Shaping a minibinder against a bacterial Hsp90 activator homologue

A phenylalanine on a loop of the target, close to several acidic side chains, offers a hydrophobic foothold amid polar surroundings. It belongs to an Activator of Hsp90 ATPase homologue 1/2-like C-terminal domain-containing protein from Bacilli, paired here with a 69-residue minibinder. All structures and binding outcomes below are computed predictions, and none has been measured.

The target sequence, possibly a single domain of the protein, is: MLATIKKLNDVPVAVFEREMKHSPKEVWDYLTENDKLKQWFSELEVKSLEKGGHILFDFQDGNYEKMEILDVKMEEVLEFVWPPKNTVRFELNDKDGHCQLIFKQFLYEITEHTAKDLAGWHVCLQVIETLLNGEEVKDRKASWERVYPKYVEVVKPYLTASI

The starting binder is: MELTPEEEELLEKERQIRLLAFSVFPPGFPTPEDIAKYREIHKKMLEYLEKNPDATYEDFKEFFKKLIQ

Predicted starting complex, target first:
């Protein structure tokens, strides 16, 4: 249930895995259609869904961050910059009509705030599944507070000289 | 329109400050209280940059740590 950190080509990668009783297309629509995306991640807006396109991150003060899309394979892969220095990747696999969702964050930079971010993604993935099931999202902040200390422990061995 | 190297450097520092300040709460669905805290920290970090124009990303991270302690 918690993400695990693996090394891929000497880069620490946080790997989340979820099994969803929904098709890869249904899951893909929640990643890429703005009216669905904003139901689980309110700051994001897809502007051009293609390699070299971008997703906007809304700071809600008139400023935005353009996050470059690094890879798109329709209904299979979405990868984009996760600022300031990381990247995130969604991989969707069809398992007999159900979706195996693998989410990866490539941790080119690990800070004391990394655990907050990973706990945030943990809750985001729960929210996507809840919405796909047609259920109400309840007390998102409390869910985050329950998992955050666990992600502090997950990240702790990887905090180095950057602390 | 082309920016000078000096203008590009300043924009990058402002970007770094924004990203640090916004990290005070988890991603997705910030509350009005979260946004107010972001704005307060963001303002203080911009003031720091104004007084310390040669500050680096490492300096911003150190100052940010002091603000949130």
């Amino acid at each position: 249930m918690l993400a695990t950190i693996k090394k891929l080509n000497d880069v620490p990668v946080a790997v989340f895995e979820r099994e969803m009783k929904h098709s890869p297309k249904e899951v893909w629509d929640y990643l890429t259609e703005n009216d669905k995306l904003k139901q689980w991640f309110s700051e994001l807006e897809v502007k051009s869904l293609e390699k070299g396109g971008h997703i906007l991150f809304d700071f809600q003060d008139g400023n935005y961050e353009k996050m470059e899309i690094l890879d798109v394979k329709m209904e299979e892969v979405l990868e984009f910059v996760w600022p300031p220095k990381n990247t995130v990747r969604f991989e969707l696999n069809d398992k007999d009509g159900h979706c195996q969702l693998i989410f990866k964050q490539f941790l080119y930079e690990i800070t004391e705030h990394t655990a907050k971010d990973l706990a945030g993604w943990h809750v985001c993935l729960q929210v996507i599944e809840t919405l796909l099931n047609g259920e109400e999202v309840k007390d998102r902040k409390a869910s985050w507070e329950r998992v955050y200390p666990k992600y502090v422990e997950v990240v702790k061995p990887y905090l180095t000289a950057s602390i | 329109m082309e920016l000078t190297p000096e203008e590009e450097e300043l924009l990058e520092k402002e970007r770094q400050i924004r990203l640090l300040a916004f990290s005070v709460f988890p991603p997705g669905f910030p509350t009005p209280e979260d946004i107010a805290k972001y704005r307060e920290i963001h303002k203080k970090m911009l003031e720091y940059l104004e007084k310390n124009p040669d500050a680096t990303y490492e300096d911003f991270k150190e100052f940010f740590k002091k603000l949130i302690q």

The binder's first helix lies against that phenylalanine, target F59, and the following loop reaches target F41, S42 and W144. Its second helix meets target Q60 and D61, and its third target E109. Each candidate mutates the binder and is compared with the baseline, the best design so far.

The first candidate is S23E+P26I+H42Y. In the binder, S23 on the first helix grazes target H113 and K116, loop residue P26 rests on target W144, and H42 on the second helix brushes target D61. The candidate ranks worse. E23 gains a backbone hydrogen bond to target H113, I26 stays on W144 and Y42 remains peripheral. Packing lost elsewhere, at target S42, E43 and Q60, may outweigh the gain.

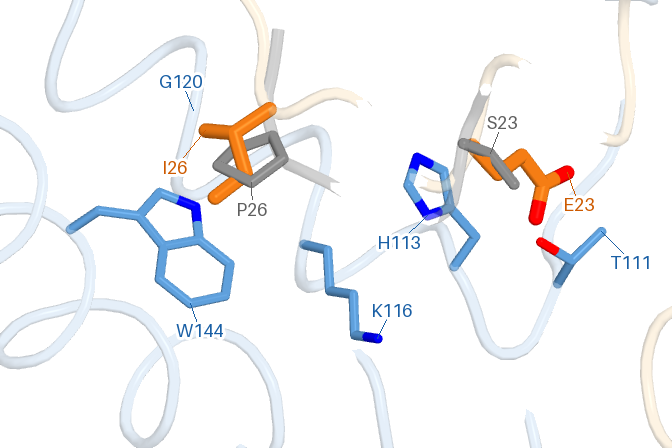
S23E and P26I near target H113, K116 and W144, with old side chains gray, new ones orange and target residues blue. Dashes in these pictures mark polar contacts in a single prediction; the text counts only contacts that most of the models share.

F22Y+P26A+D34E changes the first-helix ring lying against target E43, F57 and F59, the proline on target W144, and a second-helix aspartate with no stable partner. Predicted binding is stronger, and this becomes the baseline. Y22 keeps the ring's packing and adds a hydrogen bond to target E43, A26 still touches W144, and the longer E34 reaches target K141 in a salt bridge. Either polar link could help, although this comparison cannot divide the credit.

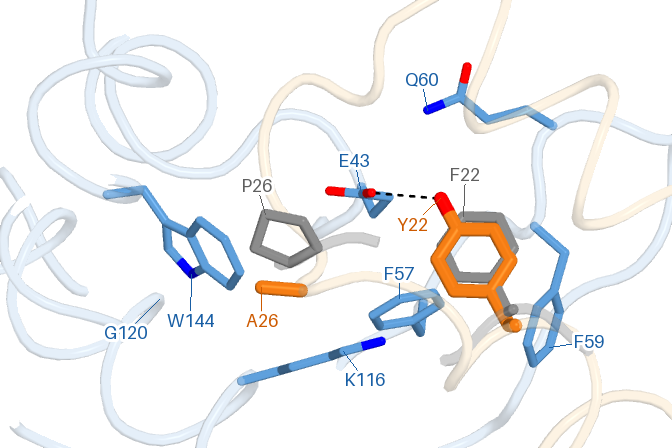
F22Y and P26A with target E43, F57, F59 and W144.

P30R replaces a loop proline that only skims target S42, E43 and Q60. Predicted affinity decreases. The arginine forms a salt bridge with target E43, but binder G28 loses its backbone hydrogen bond to that glutamate and binder P27 moves off target F57. The new charge pair seems to come at the expense of the loop's fit.

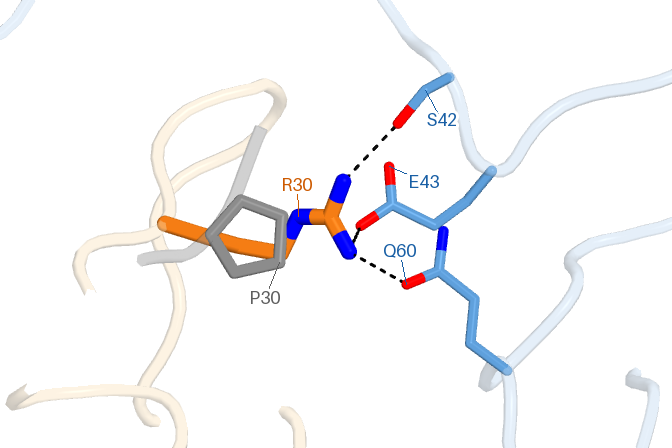
P30R beside target S42, E43 and Q60.

Y22I exchanges the tyrosine that bonds to target E43 and lies against F57 and F59 for a branched aliphatic residue. It ranks worse. Isoleucine still touches both target phenylalanines but leaves E43 unattended, suggesting that hydrophobic contact alone does not satisfy this position.

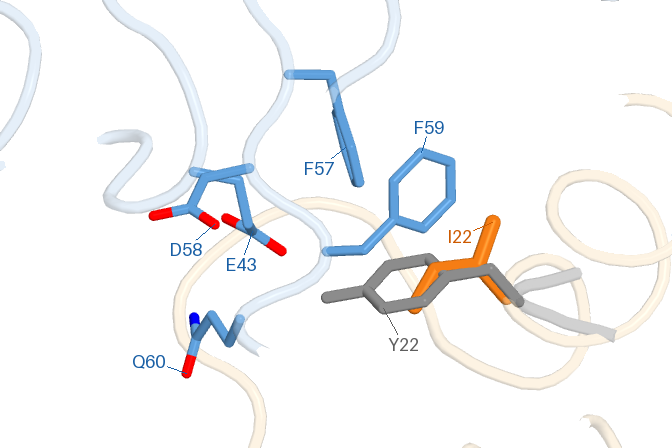
Y22I with target E43, F57 and F59.

On the first helix, R15M replaces an arginine that forms a salt bridge with target E65. Predicted binding weakens. Methionine lies against target F59 and E65, but a neutral side chain cannot pair with the carboxylate, which probably explains the loss.

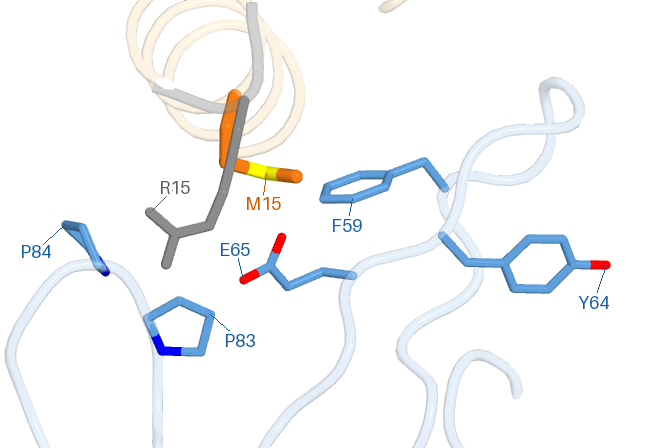
R15M near target F59, E65, P83 and P84.

R18K+S23Y+G28P alters binder R18, which leans on target F59 and N63, along with S23 and G28, whose backbones bond in this baseline to target H113 and E43 respectively. The combination ranks far worse. K18 keeps the same partners, whereas Y23 turns to target P83 and P28 to target F41, G120 and C124, and both backbone bonds disappear. Proline lacks an amide hydrogen and glycine's flexibility, so it is a plausible cause, though not an isolated one.

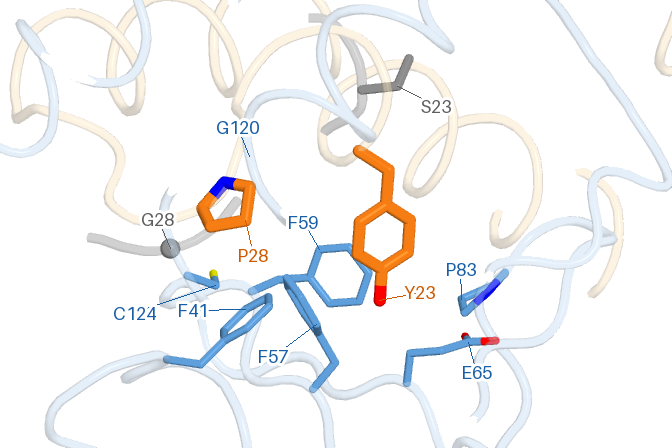
G28P and S23Y with target F41, P83, G120 and C124.

Y22F+A26F+F29L changes the tyrosine bonded to target E43, the alanine on target W144, and a loop phenylalanine that lies across target Q39, W40, F41, S42 and R140. Predicted affinity falls sharply. The binder shifts its position: F22 loses E43 and touches target W82, F26 stays on W144, and L29 retains only S42 and R140. Binder R15 also loses its packing against target E65, so the cost may be spread across the interface.

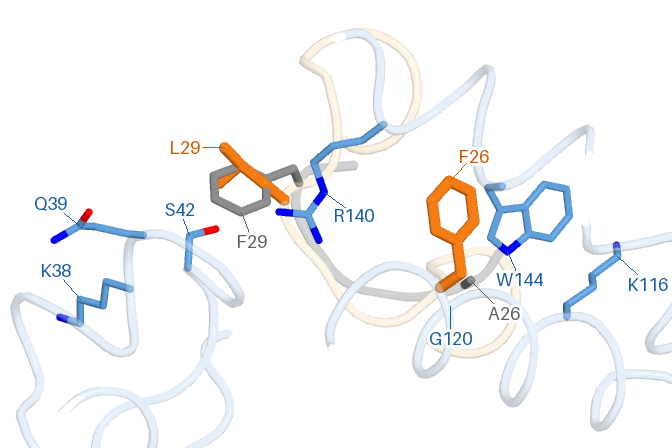
F29L and A26F with target Q39, S42, R140 and W144.

Y38F removes the hydroxyl from a second-helix tyrosine that touches and hydrogen-bonds to target D61. Predicted binding is essentially unchanged, and the baseline keeps Y38. The ring still rests on D61. The hydrogen bond apparently adds little, perhaps because water can serve the aspartate equally well.

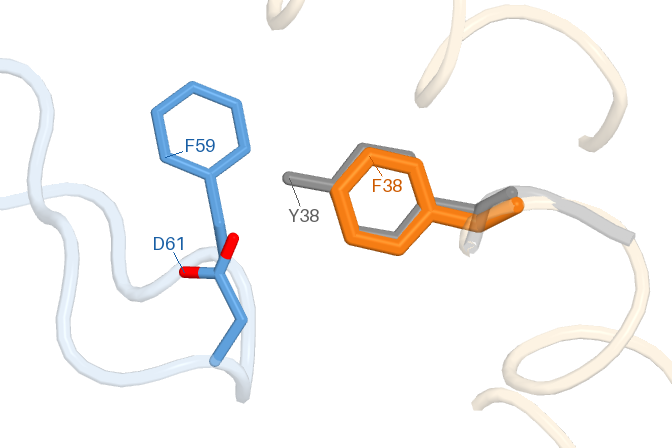
Y38F beside target F59 and D61.

In R18L+A26L+R39K, the original residues touch target F59 and N63, target W144, and the backbone of target Q60, respectively. Predicted binding is much weaker. L18 and the second-helix K39 preserve those contacts, while L26 extends to target R140 and K141 as well. The first helix meanwhile loses contacts with target E65 and H113. Extra bulk in the loop may displace the helix, although the other mutations could contribute.

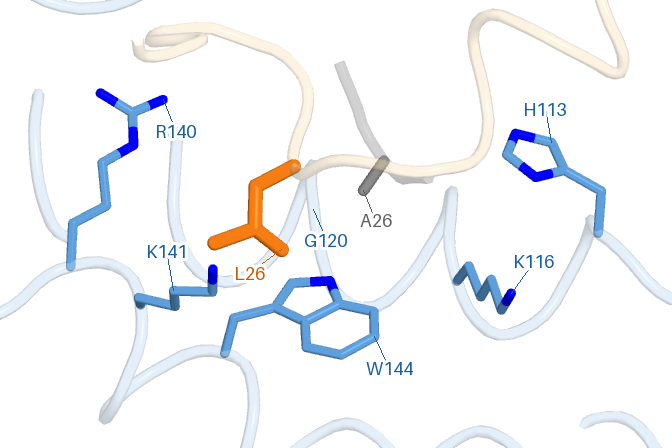
A26L with target R140, K141 and W144.

F29G strips away the ring spanning target Q39 to S42 and R140, at a position whose backbone also bonds to S42. The design ranks worse. Glycine makes only a backbone hydrogen bond to target E43, and the neighbouring binder residues change partners. The ring likely both covers this surface and holds the loop in register.

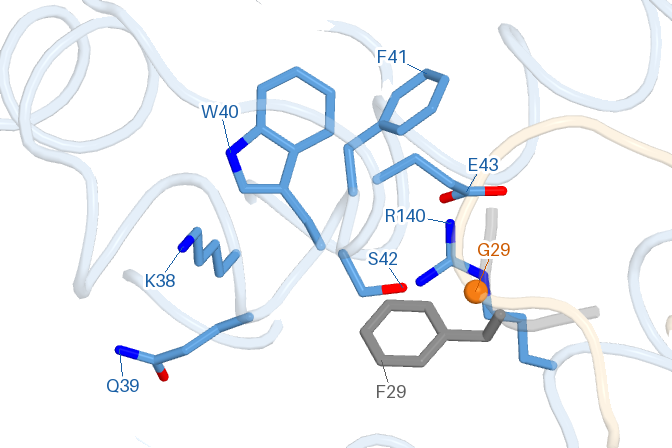
F29G with target Q39, W40, S42, E43 and R140.

F29V puts a compact hydrophobic residue in place of the same ring on target Q39 to S42 and R140. Predicted affinity decreases. Valine reaches only target S42, and the backbone bonds of binder positions 28 and 29 are lost. This patch appears to need a broad side chain, and being nonpolar is not enough.

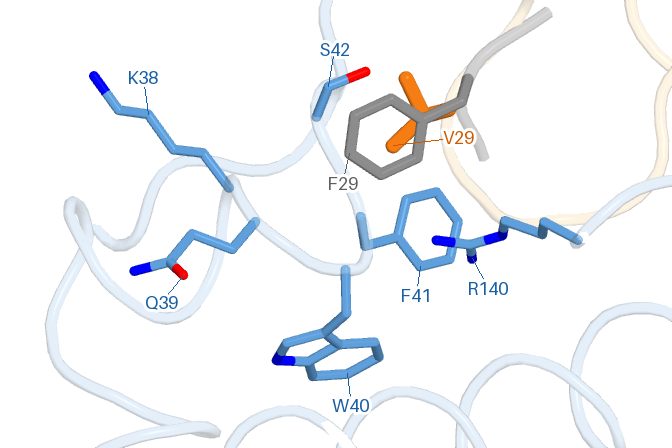
F29V with target Q39, W40, S42 and R140.

A26T enlarges the loop alanine resting on target W144. The result is weaker predicted binding. Threonine still touches W144, and binder L19 loses contact with target E65. These contacts offer little explanation, though a branched, polar residue may fit the loop less easily than alanine.

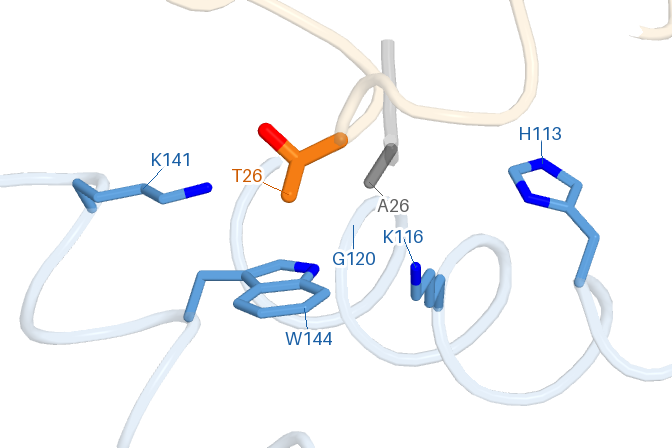
A26T near target K116, K141 and W144.

Y22H+P27Y+Y57W mutates the tyrosine bonded to target E43, a loop proline against target F41, F57 and W82, and a third-helix tyrosine that touches target K85 and bonds to E109. It ranks worse. H22 keeps a hydrogen bond to E43 and Y27 gains one to target H113, but W57 finds no lasting partner and binder K61 loses its salt bridge with E109. Loosening of the third helix may account for part of the decline.

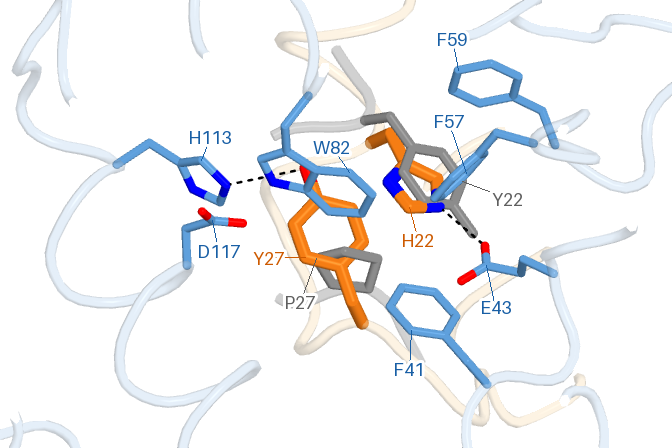
P27Y and Y22H with target F41, E43, W82 and H113.

Y22S+A26P+F29Q replaces the aromatic residues facing target E43 and the stretch from Q39 to S42, and restores proline against target W144. Predicted affinity is lower. S22 touches only target F59, P26 stays on W144, and Q29 contacts target S42 while bonding to the backbone of K38 and Q39. The new polar links probably fail to repay the lost aromatic packing.

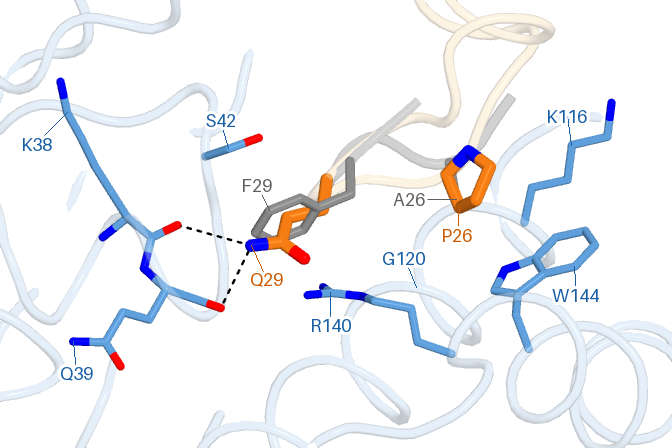
F29Q and A26P with target K38, Q39, S42 and W144.

R15E+R18I+Y22R reworks the face of the first helix, where R15 pairs with target E65, R18 lies on target F59 and N63, and Y22 bonds to target E43. This candidate ranks far worse. The binder cannot be placed reliably on the target, so its new contacts are unknown. Repulsion between binder E15 and target E65 is one chemically reasonable contributor.

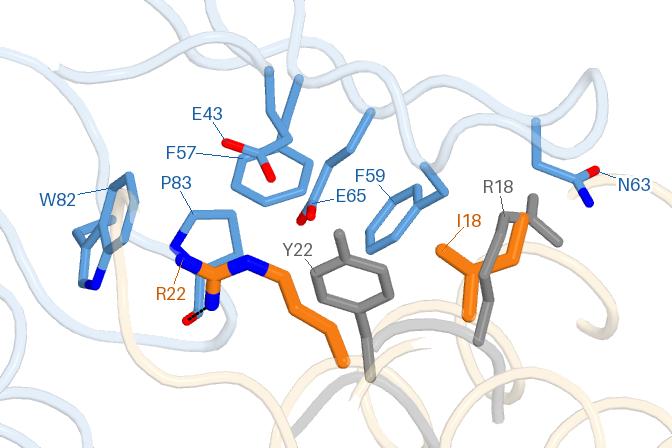
Y22R and R18I with target E43, F59, N63 and E65.

Y22M+V24G+F29Y changes the tyrosine at target E43, a first-helix valine whose backbone bonds to target K116, and the ring on target Q39 to S42 and R140. Predicted binding weakens greatly. M22 keeps target F57 and F59 but loses E43, and G24 only brushes target H113 and K116. Y29 adds a backbone bond to E43 but gives up target W40 and F41. Several losses may be adding together.

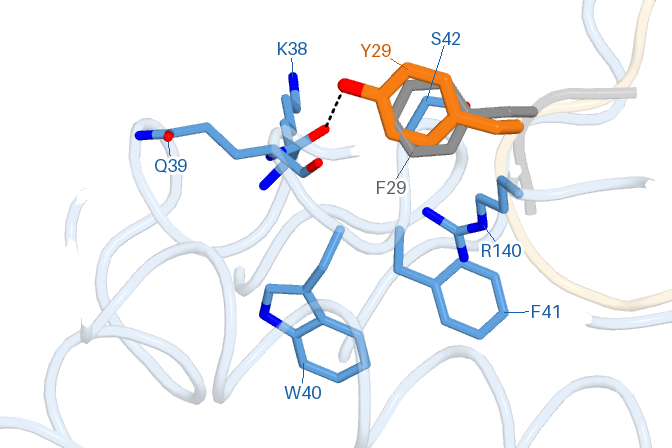
F29Y with target Q39, W40, F41, S42 and R140.

Y22F, on its own, deletes just the hydroxyl through which binder Y22 bonds to target E43. Predicted affinity drops steeply. The ring remains on target F57 and F59 but no longer touches E43, and binder P27 slips from target F57 to G120. This points to the hydroxyl as an important part of the earlier gain from F22Y+P26A+D34E. The contacts do not explain why phenylalanine costs more here than isoleucine.

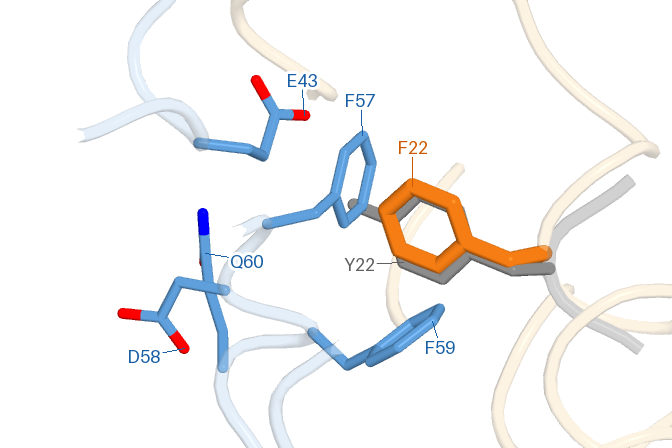
Y22F with target E43, F57 and F59.

L19I moves the branch point of a first-helix leucine that touches target F59, E65, P83 and P84. Predicted affinity increases, and the mutation joins the baseline. Isoleucine contacts only target P83 and P84. It may fit those prolines more snugly, but the narrower set of contacts does not itself explain the gain.

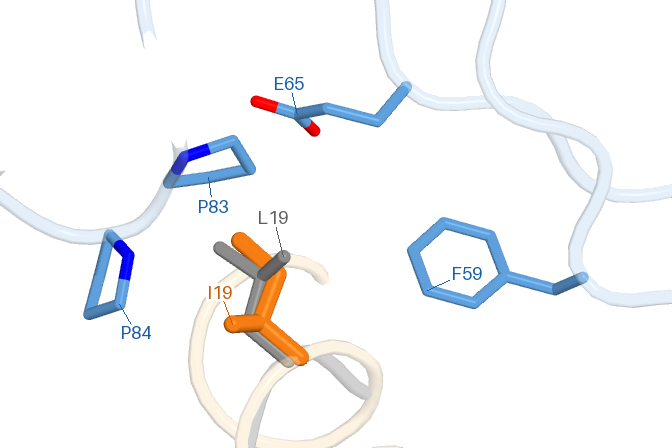
L19I with target F59, E65, P83 and P84.

The best design overall carries L19I+F22Y+P26A+D34E. It ranks far better than the starting binder, and its interface is predicted with confidence.

Its sequence is: MELTPEEEELLEKERQIRILAYSVFAPGFPTPEEIAKYREIHKKMLEYLEKNPDATYEDFKEFFKKLIQ

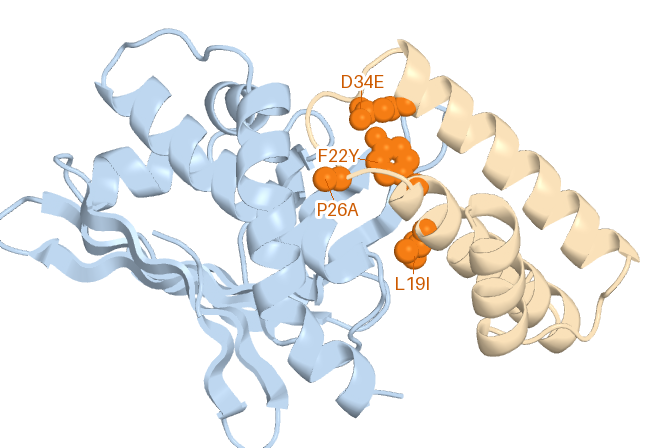
The whole final complex, with the target pale blue, the binder pale orange and side chains that differ from the start as orange spheres.

Against this target, the predictions favor a first helix that matches both the hydrophobic and the acidic character of the site. Binder position 22 is best served by tyrosine, with its ring on target F57 and F59 and its hydroxyl on E43. Arginine at 15 complements target E65, and isoleucine at 19 is preferred to leucine against target P83 and P84. In the loop, the favored pattern is a small alanine at 26 against target W144, a broad phenylalanine at 29 over target Q39, W40, S42 and R140, and proline at 30.

Binder P27 and G28, the E34 salt bridge to target K141, and the hold of binder Y57 and K61 on target E109 also look worth keeping, although the evidence comes only from combined mutations. The hydroxyl of binder Y38 appears dispensable. The predictions disfavor losing the hydroxyl at 22, removing the positive charge at 15, enlarging 26, shrinking 29, and adding side-chain contacts at the cost of the loop's backbone hydrogen bonds.